A tryptophan in a neighbourhood full of glutamates was the most distinctive residue of this site on the target, the Activator of Hsp90 ATPase homolog 1-like protein from Bacillales. The binder was a nanobody, numbered here sequentially along its chain. All structures and binding changes below were computed, and none was measured.

Target: MIYQLYFSVSGEYEKIDYWVPLMNYFLSQSDTIEIHCWNEEAVVVEETKSMLKGSFETITENNLTIFKGNKALNVVTHLLSNNVNIEGEIKWFSIFLSKNSTTIFHSEHWGMEFFAPNVNEKDIAFIKSVMPIETNFNQYK

Starting nanobody: QVQLVESGGGLVQAEGSLRLSCLVSGDTSWILSMGWYRQAPGKQREFVARISRSGSTRYADSVRGRFTISKDNSKKTLYLQMGSLQPEDTAVYYCRLKSYEPYWGQGTQVTVSS

Computed backbone of the complex, before any changes:
Amino acid sequence: MIYQLYFSVSGEYEKIDYWVPLMNYFLSQSDTIEIHCWNEEAVVVEETKSMLKGSFETITENNLTIFKGNKALNVVTHLLSNNVNIEGEIKWFSIFLSKNSTTIFHSEHWGMEFFAPNVNEKDIAFIKSVMPIETNFNQYK
Amino acid sequence: QVQLVESGGGLVQAEGSLRLSCLVSGDTSWILSMGWYRQAPGKQREFVARISRSGSTRYADSVRGRFTISKDNSKKTLYLQMGSLQPEDTAVYYCRLKSYEPYWGQGTQVTVSS
């Protein structure tokens, strides 16, 4: 059975130790990465641009800087190992993962909200195993 | 729309104290965190302190132990209590709020004289 899964952690949750295992799981299934940063987060935009070294298409739209490109090892490594800003929060406003132009996974609102449009029971069991107990899940067929 | 208005800046002698306030208005139904940044002349804007929705705090090393961030949700106000002020704390201080979008205030000047 395939489900759509939306889930979120309240802003009151202090630990973000769920983010890396969660992203790694869906990054392994993707071929394309799209990173959205608010322009007003200039440090994050500049750091992300420098990490990508021009390998991603860059678009500015609706006060966002959007980086889109093919999954590459250096990008995956950066996302999984250098993901916390000086405030102690996930750096990127949104990250969209896809395969063959089909949505795989969204990390949104600095890693507090997520969307997985095509997950089976095994995927859902994994997600629940890494998310905090207070996570709010909304599952649809 | 969210608006942030800072106040409480001014001129103070070294070793003195100031309390900055940031009044938040507009749609605040979802907030990840609020914080303070500062920018001295000729320098990049730098992190000072942040408070999460749950009240968890984080400070830059340069201000830890001297500054205290706090909030009053009923007054929609963020505070920065600054103690043991030094000339190197001289800067424009900016309020920041992360909601559905990130927001900055216009800043308030703090000048610490020797």

That tryptophan, target Trp110, met the nanobody's Leu32, Lys98 and Pro102. Each variant was built from the best design so far, called the template.

## R58D and E101W

The variant carrying R58D and E101W was predicted to be a much weaker binder than the starting template. Framework-adjacent CDR2 residue Arg58 had hydrogen-bonded to the target's Ile86 backbone and leaned on its Glu87 and Gly88, while CDR3's Glu101 had touched target Trp38. No reliable pose emerged, but an aspartate beside that glutamate would plausibly be repelled.

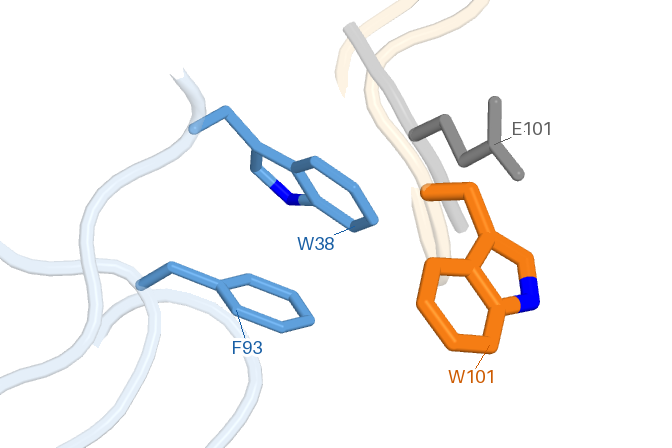
E101W near target Trp38 and Phe93, with the old side chain gray, the new one orange and target residues blue. The close-ups each come from a single predicted structure, whose polar contacts are dashed; only those that persist from model to model count as bonds in the text.

## L32F and Y103F

With L32F and Y103F in place, predicted binding was weaker than the template's. Phe32 in CDR1 kept leucine's contacts with target Glu89, Trp110 and Met112, and CDR3 position 103 lost only a faint touch on target Glu40. The contacts did not explain the drop.

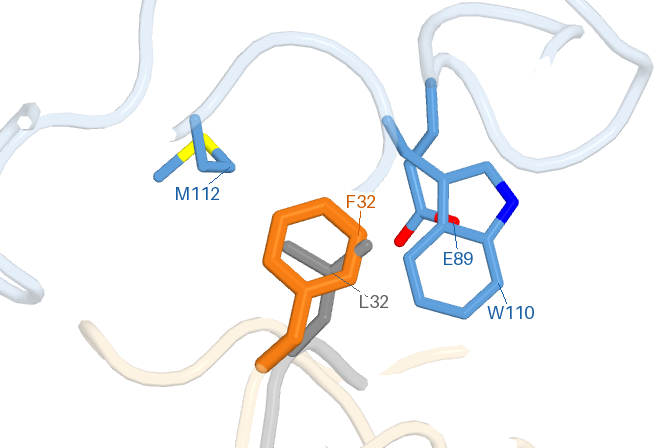
L32F with target Glu89, Trp110 and Met112.

## S56R and Y103R

The computed effect of S56R and Y103R was strongly negative. CDR2's Ser56 had hydrogen-bonded to target Glu14, and the variant could not be placed with confidence. Arginine would seem to suit an acidic surface, but may have been too long for a spot that serine already reached.

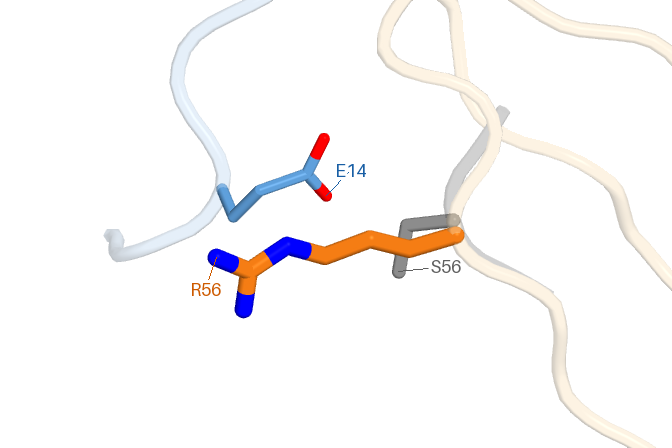
S56R near target Glu14, laid onto the template's pose.

## W30L and K98H

Compared with the template, the W30L and K98H variant showed a large loss of predicted affinity and had no dependable pose. CDR1's Trp30 had covered target His109 and Met112, while CDR3's Lys98 had formed salt bridges with target Glu41, Glu87 and Glu89. Leucine offers less surface and histidine is mostly uncharged, so either could have been responsible.

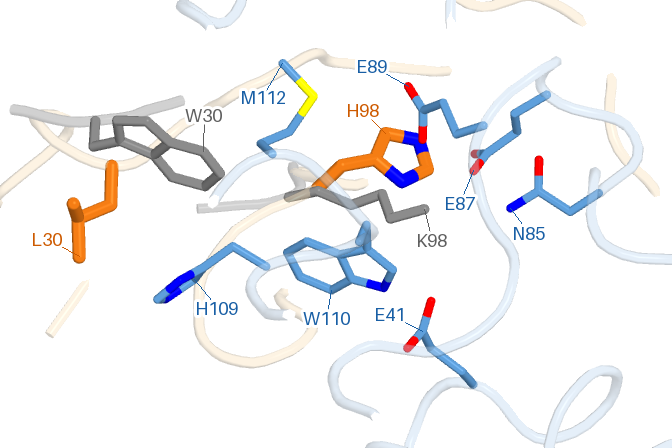
K98H and W30L, laid onto the template's pose, with target Glu41, Asn85, Glu87, Glu89, His109, Trp110 and Met112.

## S54G and Y100R

The S54G and Y100R variant was modelled as a stronger binder than the template. In CDR3, Arg100 kept tyrosine's contact with target His109 and added a salt bridge to target Glu113, a plausible source of the gain. In CDR2, Gly54 gave up target Glu12 but still hydrogen-bonded to target Glu14, using its backbone. Both mutations were carried forward.

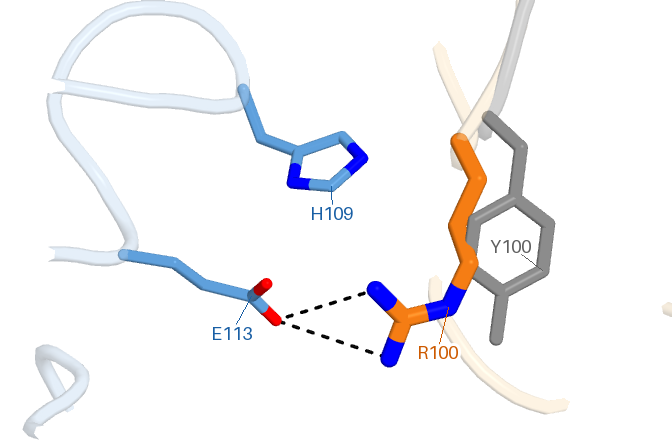
Y100R with target His109 and Glu113.

## R58V and E101G

With R58V and E101G, binding was expected to be weaker than the template's. Val58 still touched target Glu87 but lost Gly88, and Gly101 only grazed target Trp38 and Trp110. Elsewhere, the nanobody's Arg50 packed less on target Glu89, though Arg100 gained a backbone hydrogen bond to target His109. Removing a positive charge beside the acidic loop may have been the cost.

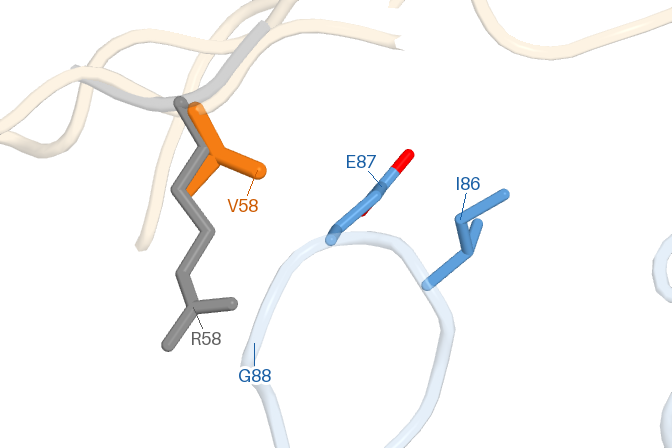
R58V with target Ile86, Glu87 and Gly88.

## E101L and P102L

The effect of E101L and P102L on predicted binding was positive. Leu101 stayed against target Trp38, and Leu102 kept proline's contacts with target Trp38 and Trp110 while trading Glu40 for Glu41. Greasy side chains suit tryptophans, and shedding an acid probably helped too. The nanobody's Arg53 gained a salt bridge to target Glu12 and Arg100 a backbone hydrogen bond, while Arg50, Ser56 and Arg58 each lost a contact. This became the template.

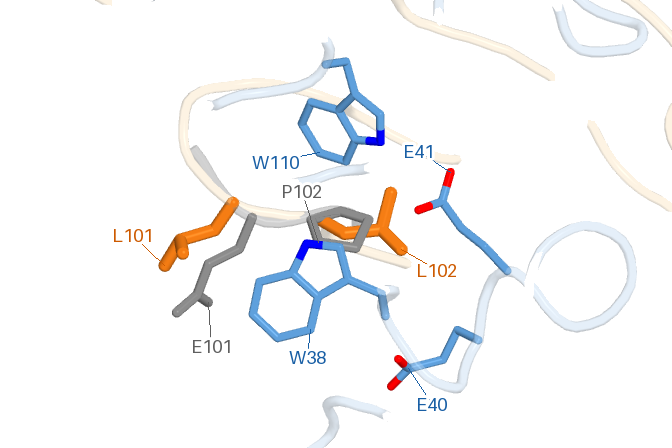
P102L and E101L with target Trp38, Glu40, Glu41 and Trp110.

## R53K and R96S

Relative to the template, the R53K and R96S variant lost predicted affinity. Lys53 in CDR2 lay against target Gly11 and Glu12 without arginine's salt bridge. In CDR3, Ser96 made no lasting contact where arginine had paired with target Glu87. Arg50 and Arg58 each recovered a contact, apparently too little to offset two missing ion pairs.

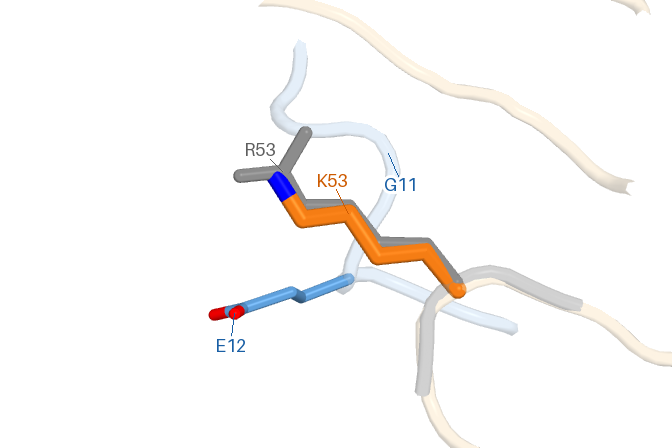
R53K with target Gly11 and Glu12.

## R53H and L101G

The R53H and L101G variant came out as a stronger predicted binder and became the template. His53 rested on target Gly11 and Glu12 with no salt bridge, and Gly101 barely reached target Trp38, so the contacts gave no clear reason. In hindsight, both the Glu12 bridge and a side chain at 101 looked dispensable, which pointed to R96S and R58V as the likelier causes of those earlier losses.

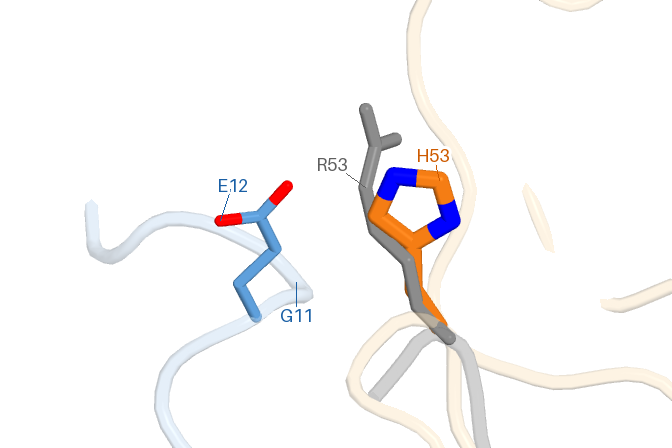
R53H with target Gly11 and Glu12.

## R50Y and R96L

With R50Y and R96L, computed binding was far weaker than the template's, and no trustworthy pose was found. CDR2's Arg50 had formed a salt bridge with target Glu89, and Arg96 another with target Glu87. Neutral replacements presumably left these acids short of countercharge.

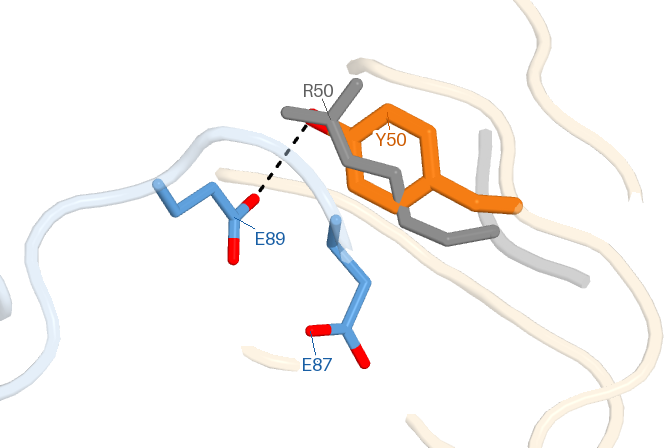
R50Y with target Glu87 and Glu89.

## S33V and S56T

The modelled effect of S33V and S56T was strongly negative. CDR1's Ser33 had hydrogen-bonded to target Glu89, which valine, lacking a hydroxyl, hardly touched. Leu32 and Arg50 also lost packing on the target's acidic loop, suggesting a wider disturbance. Closer contacts from Thr56 to target Glu14 and from Trp30 to target Glu113 did not compensate.

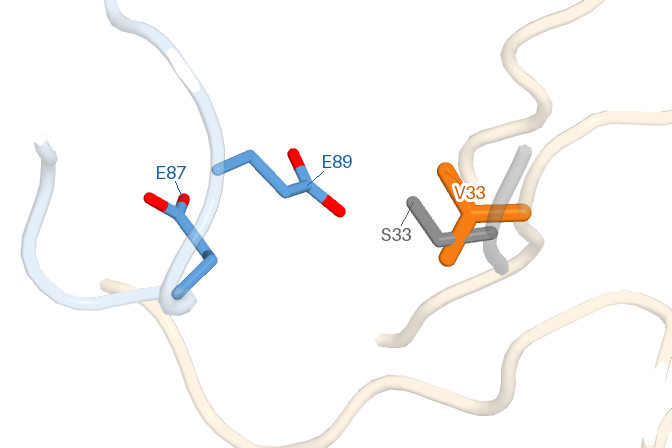
S33V with target Glu87 and Glu89.

## R58S and L102F

Against the template, the R58S and L102F variant showed a loss of predicted affinity. Ser58 nearly lost touch with target Glu87. Phe102 added target Glu40 to leucine's contacts, and framework Trp104 hydrogen-bonded to that glutamate's backbone, but His53 and Gly54 let go of the target. The bigger ring may have tilted the nanobody, or the missing arginine may have loosened CDR2.

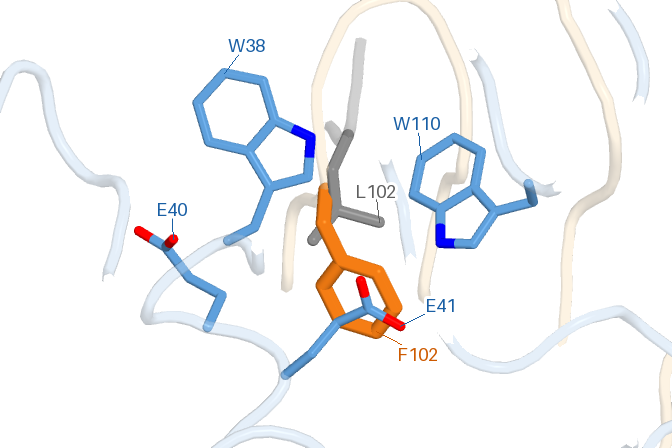
L102F with target Trp38, Glu40, Glu41 and Trp110.

## L32T and S56A

The L32T and S56A variant was predicted to be a far weaker binder than the template. Leu32 had nestled against target Glu89, Trp110 and Met112, whereas threonine only brushed Met112, probably being too short and polar for the patch. Ala56 packed on target Glu14, and Trp30 and Arg58 each added a contact, while His53 lost target Glu12.

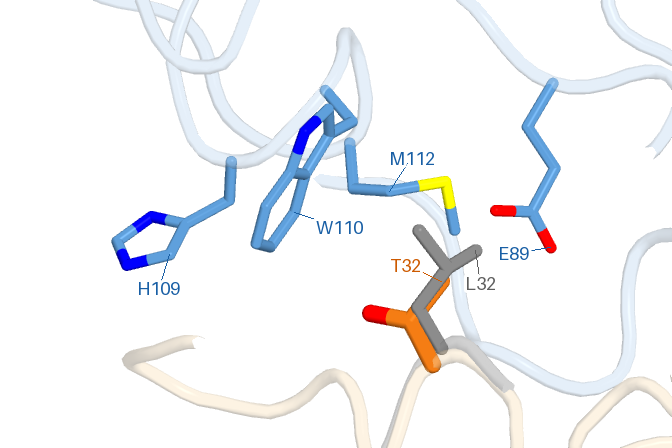
L32T with target Glu89, His109, Trp110 and Met112.

## S52E and R100T

With S52E and R100T, expected binding fell far below the template's, leaving no convincing pose. CDR2's Ser52 had hydrogen-bonded to target Glu14, which a glutamate would likely repel. Threonine could not replace Arg100's salt bridge to target Glu113, so both mutations were suspects.

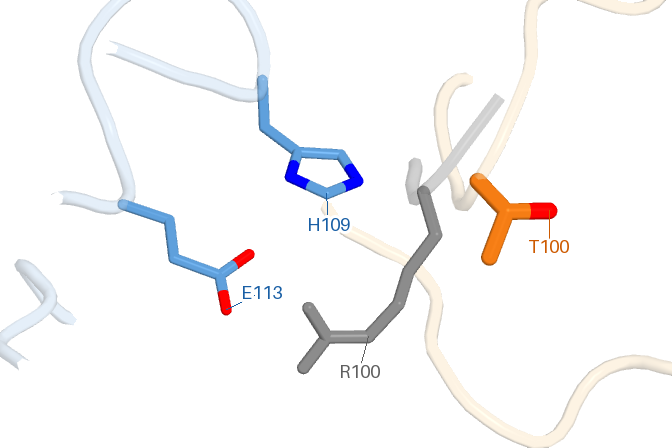
R100T with target His109 and Glu113.

## I31F and L32F

The predicted effect of I31F and L32F was negative. In CDR1, Phe31 lost isoleucine's faint touch on target Gly11, and Phe32 kept target Trp110 and Met112 but swapped Glu89 for His109. His53 and Trp104 each lost a contact too. Both L32F variants had fallen behind, hinting that the ring fitted less well than leucine.

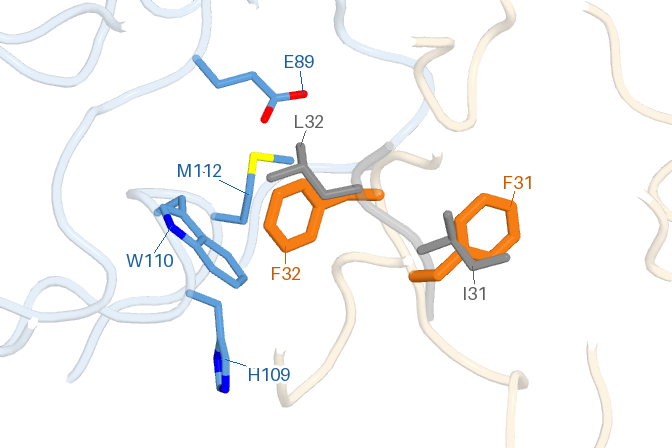
L32F and I31F with target Glu89, His109, Trp110 and Met112.

## What the target wants

The best design was the R53H and L101G variant, which differed from the start by R53H, S54G, Y100R, E101G and P102L. It was predicted to bind far better than the starting nanobody, with a confidently modelled interface.

Final nanobody: QVQLVESGGGLVQAEGSLRLSCLVSGDTSWILSMGWYRQAPGKQREFVARISHGGSTRYADSVRGRFTISKDNSKKTLYLQMGSLQPEDTAVYYCRLKSRGLYWGQGTQVTVSS

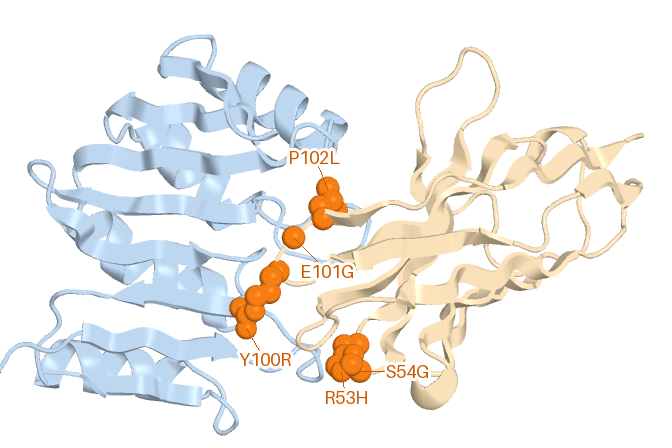
The final complex, with the target pale blue, the nanobody pale orange and the changed side chains as orange spheres.

Mutations always came in pairs, so single-position preferences remained inferences. The predictions favored positive charge facing the target's glutamates: Arg50 at Glu89, Arg58 and Arg96 at Glu87, Lys98 at Glu41 and Glu89, and Arg100 at Glu113. They also favored small hydrogen-bonding residues, with Ser33 at target Glu89 and Ser52 and Gly54 at target Glu14. Framework Tyr37 and Phe47, never varied, supported target Glu87.

Over the target's Trp38, Trp110 and Met112, the preferred cover was hydrophobic, supplied by Trp30, Leu32 and Leu102, with leucine faring better than phenylalanine. Position 53 needed no charge, and position 101 no side chain. The predictions argued against adding acids to CDR2, removing the basic residues around target Glu87 and Glu89, shrinking Leu32, or adding arginines without regard to fit.